Biochemist: The target is a Flavobacterium nucleotidyltransferase family protein, or perhaps one domain of it: MIFDNKKIKENLIALCIKHNVKFLFAFGSVIRDDFDENNSDIDLIVDINIENPIEKGEHLMQFWSELEQLFHKKVDLLSSNSIKNPILKQEIENSKKLIYAA

The starting nanobody is: EVQLVESGGGLVQPGGSLRLSCAASGRTISGWVLGWFRQAPGQEREFVALINWSGRRADYSDSAKGRFTISRDNAKNTVYLQMNSLKPEDTGVYFCAAYDASYSTNIYWGQGTQVTVSS

Predicted structure:
């Protein structure tokens, strides 16, 4: 997986610390055999440990773009509480992989 | 340089709807993360909604979920906020925001558009 690269992992940890990330999970093709390095987006779920609404929003916005810069790929970033589709929610819970925990 | 201009604000009764628009000029923002924030009188600006580059993924504050929808039209260099079931608590100035880490270390903000929900 892309997350096992030492350089990427070290930089990812630094970004998570910068943005006060509590948990970061991966799901979808990036953790499966059908990930296409040229065409697939990276699907992530984040829990940012910030209660102030403006601060949290700014951190989410910055973290999202910085992840895309780190991976050189498009990232679909979801907050843990924003998942509304029950089928998607079930699939994520059954298959998600922990990438970072504070 | 990137300039963001919001429009579509106004006075609306509780339960009503408004659609906000934010047009960018000076540079295409099609690869950028975009969002809406709001500021009530005497309060700090707060997060309302964020949307990814493709428009397929969006994140919302608890107060916006189920009532507001963020969308984008990359061909028009524009982001939207559809606001339904408006409440007096939604009153405030709504700001468009845009960010790209490869372009700048700072978030770009519009000047805001006033939304007033009052009977």
């Amino acid at each position: 997986m892309i997350f096992d690269n030492k350089k990427i992992k070290e930089n990812l940890i630094a970004l998570c610390i910068k943005h006060n990330v509590k948990f970061l999970f991966a799901f979808g093709s990036v953790i499966r055999d059908d990930f296409d390095e040229n065409n697939s987006d990276i699907d992530l779920i984040v829990d940012i440990n910030i209660e102030n609404p403006i601060e949290k929003g700014e951190h989410l916005m910055q973290f999202w773009s910085e992840l895309e810069q780190l991976f050189h790929k498009k990232v679909d970033l979801l907050s843990s509480n924003s998942i509304k589709n029950p089928i998607l929610k079930q699939e994520i819970e059954n298959s998600k992989k922990l990438i970072y925990a504070a | 340089e990137v300039q963001l201009v919001e429009s579509g604000g106004g006075l609306v009764q509780p339960g009503g709807s408004l659609r906000l628009s934010c047009a960018a000029s000076g540079r295409t923002i099609s690869g950028w993360v975009l969002g809406w924030f709001r500021q009530a009188p005497g309060q700090e600006r707060e997060f309302v909604a964020l949307i990814n580059w493709s428009g397929r993924r969006a994140d919302y504050s608890d107060s916006a979920k189920g009532r507001f929808t963020i969308s984008r039209d990359n061909a028009k260099n524009t982001v939207y906020l559809q606001m339904n079931s408006l409440k007096p608590e939604d009153t405030g100035v709504y700001f468009c925001a845009a960010y790209d880490a490869s372009y700048s270390t700072n978030i770009y903000w519009g000047q805001g558009t006033q939304v007033t929900v009052s009977s």

Where do they meet?

Structural biologist: Mainly along the target's helix from Pro53 to Gln69, which displays hydrophobic Leu60, Met61 and Trp64, beside strands carrying acidic Asp43 and Asp76. Numbering is sequential along each chain, not an antibody scheme. All structures and outcomes here are computed, and none is measured.

Biochemist: I'll compare each candidate with the best design so far, initially the starting nanobody. Does Asp59Tyr + Ala101Thr tighten or loosen binding?

Structural biologist: Tightens it, the prediction says, and both edits stay. In CDR2, Asp59 hydrogen-bonds to the target's Ser79; tyrosine gives up that bond but lies against Leu60, Trp64, Leu78 and Ser79. In CDR3, Thr101 keeps the backbone hydrogen bond to the target's Ser65 and adds contact with Gln69. Covering hydrophobic surface plausibly helps, though either edit could be responsible.

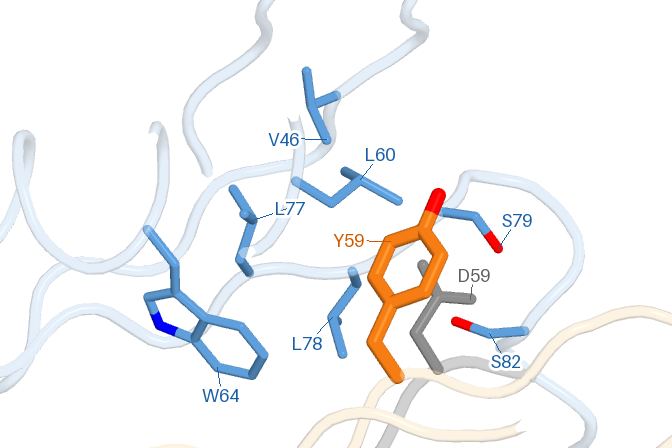
Asp59Tyr near the target's Leu60, Trp64, Leu78 and Ser79, with the old side chain gray, the new one orange and target residues blue. Dashes in these pictures mark polar contacts in a single prediction; the discussion ignores those that don't recur across predictions.

Biochemist: What's Arg57Lys + Ala58Phe + Ala98Phe likely to do?

Structural biologist: Likely diminish binding greatly, with no reliable complex predicted. Arg57 in CDR2 forms a salt bridge with the target's Asp76, which lysine may not reproduce. Both alanines only graze the target, and their positions may lack room for rings.

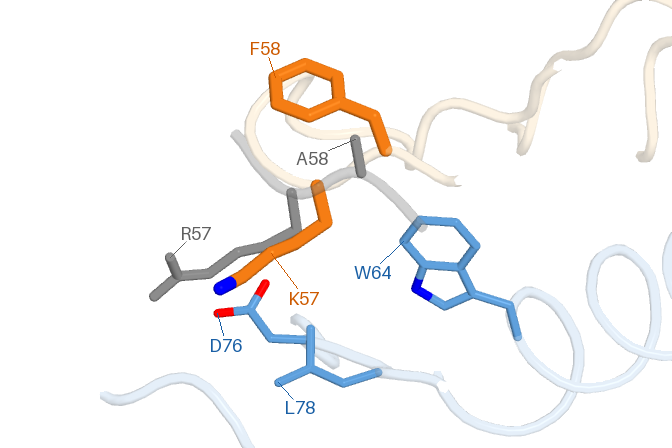
Arg57Lys + Ala58Phe with the target's Trp64, Asp76 and Leu78.

Biochemist: Summarise the consequence of Tyr59Trp + Tyr99Gln.

Structural biologist: Sharply reduced predicted binding, without a trustworthy pose. Tyr99 in CDR3 rests on the target's Met61, Gln62 and Ser65, and glutamine lacks its broad, flat face. The bulkier Trp59 could also contribute.

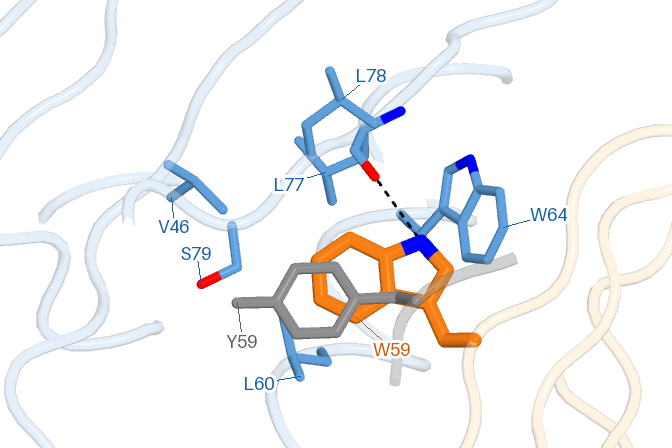
Tyr59Trp with the target's Leu60, Trp64 and Leu78.

Biochemist: Tell me what Leu34Tyr does to affinity.

Structural biologist: Raises the predicted affinity, so it is carried forward. Either side chain at this CDR1 position merely brushes the target's Met61. Elsewhere, the binder's Asn52 gains hydrogen bonds to the target's Glu68 and Val75 backbone, and the binder's Arg57 gains a salt bridge to Asp43. I infer an indirect effect on how the loops sit.

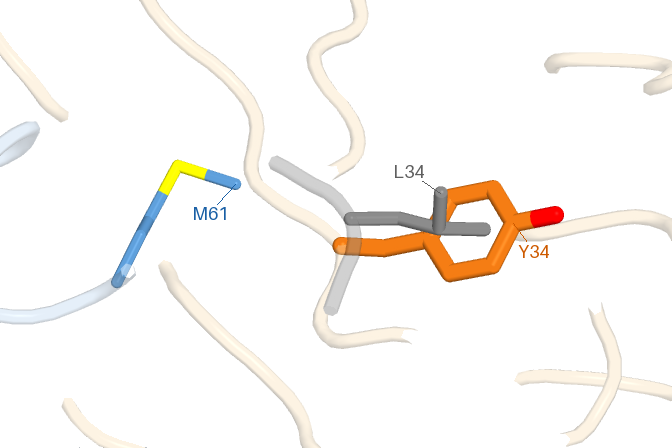
Leu34Tyr with the target's Met61.

Biochemist: Stronger or weaker with Tyr59Asp + Thr101Pro?

Structural biologist: Much weaker in the model, which cannot place the binder reliably. Tyr59 by now also hydrogen-bonds to the backbone of the target's Val46, and aspartate offers neither its reach nor its ring. Proline has no backbone NH and may disturb Thr101's bond to the target's Ser65.

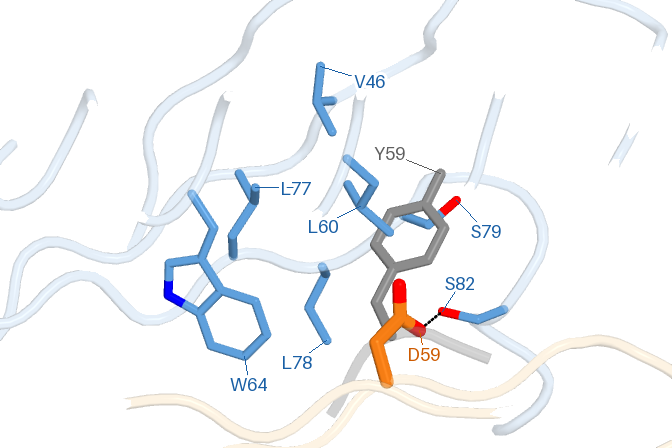
Tyr59Asp with the target's Val46, Leu60, Trp64 and Ser79.

Biochemist: With Tyr99His, is binding tightened or loosened?

Structural biologist: Greatly loosened, by the look of the prediction, and the pose becomes uncertain. This lone edit shows that position 99 matters. A smaller, more polar ring presumably covers the target's Met61, Gln62 and Ser65 less well.

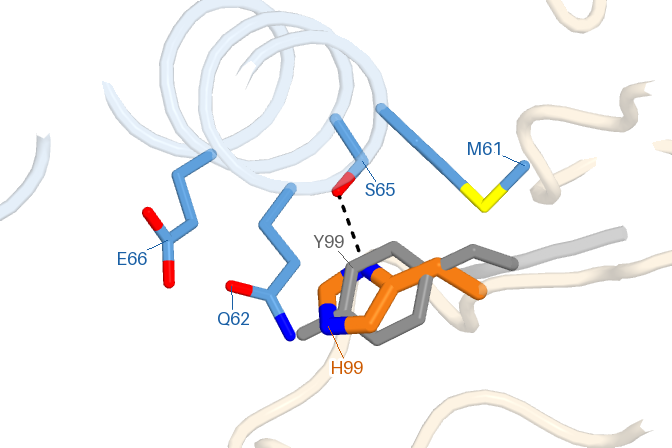
Tyr99His with the target's Met61, Gln62 and Ser65.

Biochemist: What should I expect from Ile29Val + Thr105Asn?

Structural biologist: Likely little change in binding, so neither edit is adopted here. Position 29 in CDR1 has no consistent target contact, and 105 in CDR3 only skims the target's Gln62, before and after. The binder's Lys65 loses a hydrogen bond to the target's Ser79 at no evident cost.

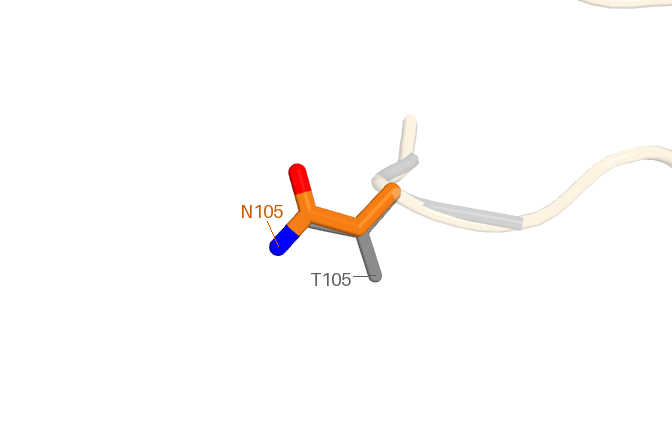
Thr105Asn, with no target residue close enough to be drawn.

Biochemist: Sum up binding for Tyr34Phe + Ala97Met + Tyr99His.

Structural biologist: Heavily reduced, as computed, with no dependable complex. His99 alone has that effect, so we learn little about removing Tyr34's hydroxyl or enlarging Ala97, a CDR3 residue already against the target's Met61.

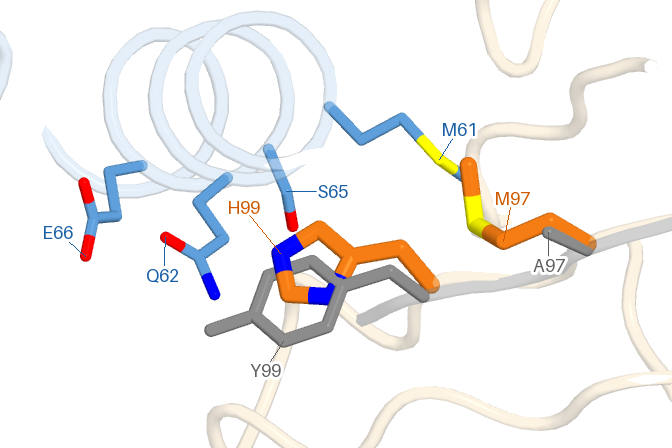
Tyr99His + Ala97Met laid onto the earlier design's pose, with the target's Met61, Gln62 and Ser65.

Biochemist: What does Arg56Ser + Arg57Trp + Tyr99Ala do to affinity?

Structural biologist: Lowers it steeply in the prediction, leaving the pose unresolved. CDR2 loses two positive charges beside an acidic patch, including Arg57, which pairs with the target's Asp43 and Asp76. Tyr99's ring goes too, so the causes can't be separated.

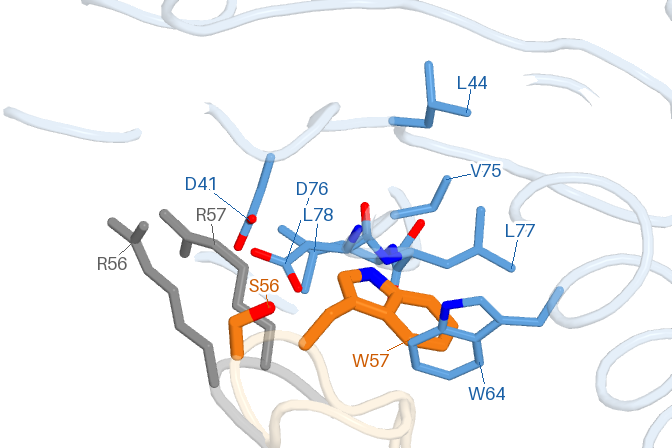
Arg57Trp + Arg56Ser laid onto the earlier design's pose, with the target's Asp41, Trp64 and Asp76.

Biochemist: Pick the word for Ser54Val + Ala98Ile: stronger or weaker?

Structural biologist: Weaker, by a wide predicted margin. Position 54 in CDR2 still touches the target's Lys74, and 98 still hardly meets Met61. However, the binder's Thr101 loses the target's Ser65 and Glu66, hydrogen-bonding to Gln69 instead. Extra bulk at 98 may displace CDR3, though the valine could share responsibility.

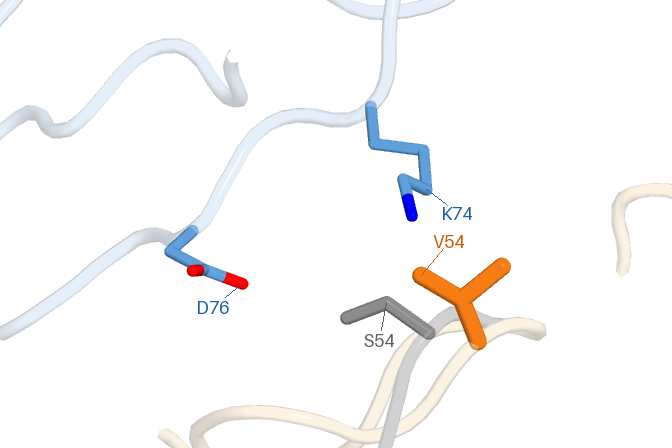
Ser54Val with the target's Lys74 and Asp76.

Biochemist: Does Ile29Val + Ala58Gly + Asp100Asn tighten or loosen binding?

Structural biologist: Tightens it, as modelled, and all three are carried forward. The contacts don't explain why. Val29 stays clear of the target, Gly58 loses a faint contact with the target's Trp64, and position 100 in CDR3 remains at the fringe of its Ser65.

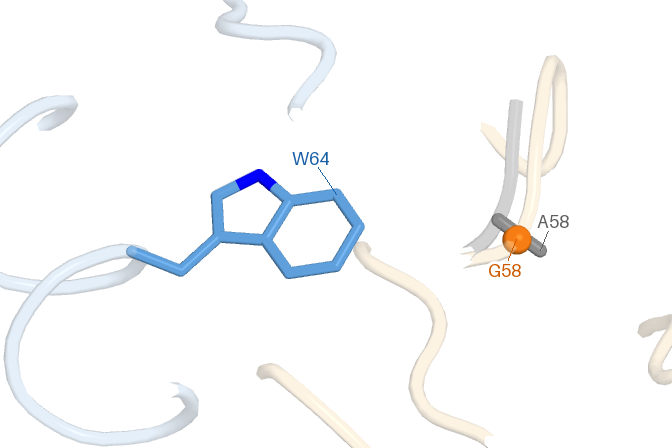
Ala58Gly with the target's Trp64.

Biochemist: What's Asn52Arg + Tyr59Gln + Tyr99Glu likely to do?

Structural biologist: Likely diminish binding severely; no convincing complex emerges. Both tyrosine rings give way to polar chains beside hydrophobic surface. In CDR2, arginine is also probably too long to copy the binder's Asn52 in bonding to the target's Glu68 and Val75.

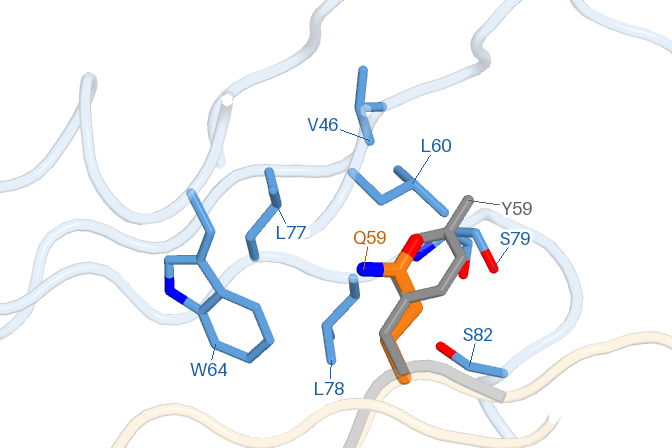
Tyr59Gln with the target's Val46, Leu60, Trp64 and Leu78.

Biochemist: Summarise the effect of Val33Ile + Tyr34Glu + Tyr99Pro.

Structural biologist: Greatly reduced predicted binding. Ile33 in CDR1 keeps valine's contacts with the target's Met61, Trp64 and Ser65, while Glu34 drifts out of touch. Pro99 retains only Met61, and the binder's Thr101 loses the target's Ser65 and Glu66. That suggests CDR3 is losing its hold on the helix.

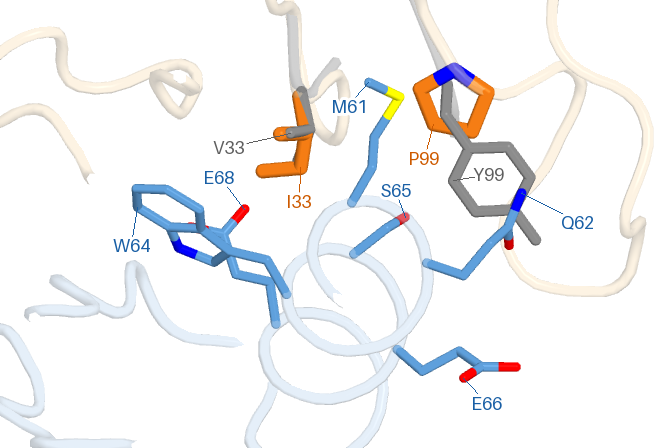
Val33Ile + Tyr99Pro with the target's Met61, Gln62, Trp64 and Ser65.

Biochemist: Tell me how Tyr59Asp + Tyr99Phe affects affinity.

Structural biologist: Lowers it substantially, according to the model. Phe99 touches the same target residues as tyrosine, whereas Asp59 abandons the hydrophobic patch and the Val46 backbone bond, holding only the target's Ser79. The binder's Arg56 also loses a salt bridge to the target's Asp43. I suspect position 59, though Tyr99's missing hydroxyl could matter.

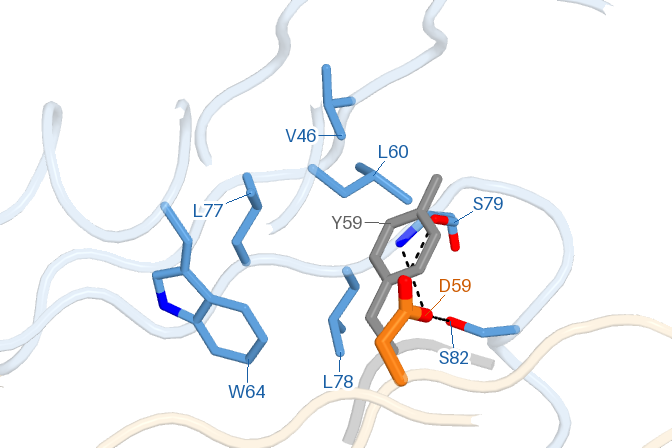
Tyr59Asp with the target's Val46, Leu60, Trp64 and Ser79.

Biochemist: Is Gly35Ser + Tyr59Trp stronger or weaker?

Structural biologist: Predicted to be far weaker. Ser35 in CDR1 presses more closely on the target's Met61 than glycine does. Trp59 keeps most of tyrosine's contacts but loses the target's Trp64 and the Val46 bond. The framework's Arg45 also loses its backbone hydrogen bond to the target's Ile54, so either enlargement may shift the binder.

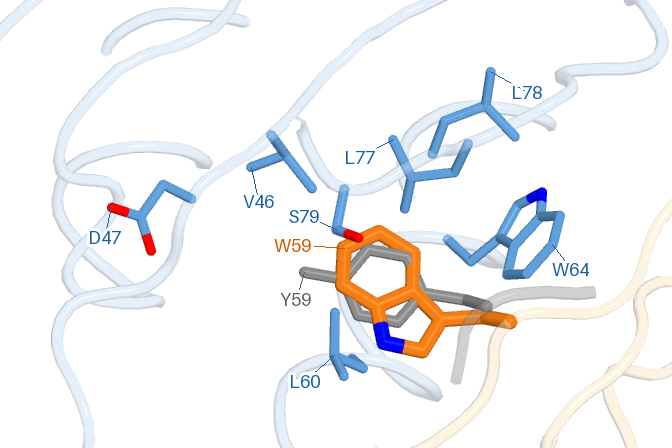
Tyr59Trp with the target's Val46, Leu60, Trp64 and Leu78.

Biochemist: With Trp53Ala + Asn100Asp, is binding tightened or loosened?

Structural biologist: Tightened, by the look of the model, and both are kept. Trp53 in CDR2 hydrogen-bonds to the target's Glu68 and leans on Lys74, while alanine only just reaches Lys74. Restoring Asp100 leaves its slight contact with the target's Ser65 unchanged. The ring appears dispensable, but the contacts don't account for the gain.

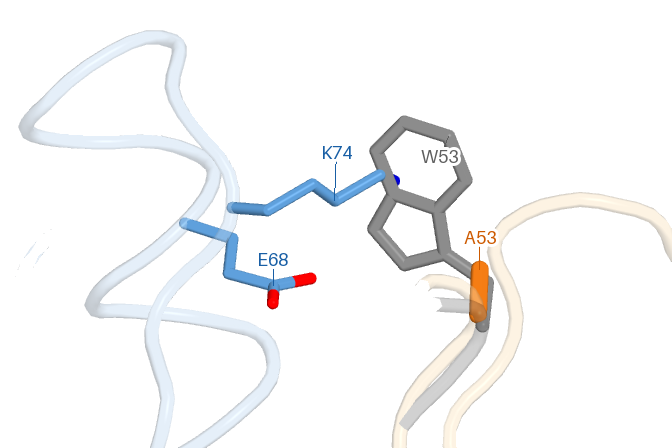
Trp53Ala with the target's Glu68 and Lys74.

Biochemist: Which design is best overall?

Structural biologist: That last candidate, which carries Ile29Val + Leu34Tyr + Trp53Ala + Ala58Gly + Asp59Tyr + Ala101Thr. It is predicted to bind far better than the start, with a confidently modelled interface: EVQLVESGGGLVQPGGSLRLSCAASGRTVSGWVYGWFRQAPGQEREFVALINASGRRGYYSDSAKGRFTISRDNAKNTVYLQMNSLKPEDTGVYFCAAYDTSYSTNIYWGQGTQVTVSS

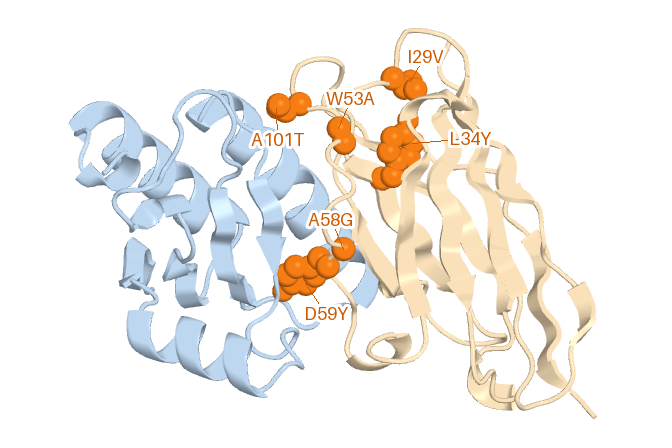
The whole final complex, with the target pale blue, the binder pale orange and side chains that differ from the start as orange spheres.

Biochemist: So what does this target want from a binder?

Structural biologist: The predictions favor hydrophobic cover for the target's helix, supplied by the binder's Val33, Phe37, Phe47, Leu50 and two tyrosines. Tyr59 spans the target's Leu60, Trp64 and Leu78 while bonding to the Val46 backbone, and Tyr99 covers its Met61, Gln62 and Ser65.

Around that core, they favor the binder's Arg56 and Arg57 facing the target's aspartates, the binder's Asn52 bonding to Glu68 and Val75, and its Thr101 holding Ser65 through the backbone. Tyr34 seems to help indirectly, and small residues serve at 53 and 58.

Avoid replacing Tyr59 or Tyr99, losing Arg57, enlarging Ala98 or putting proline at 99 or 101. Most of those warnings come from combined edits, and only Tyr99His is shown to weaken predicted binding by itself.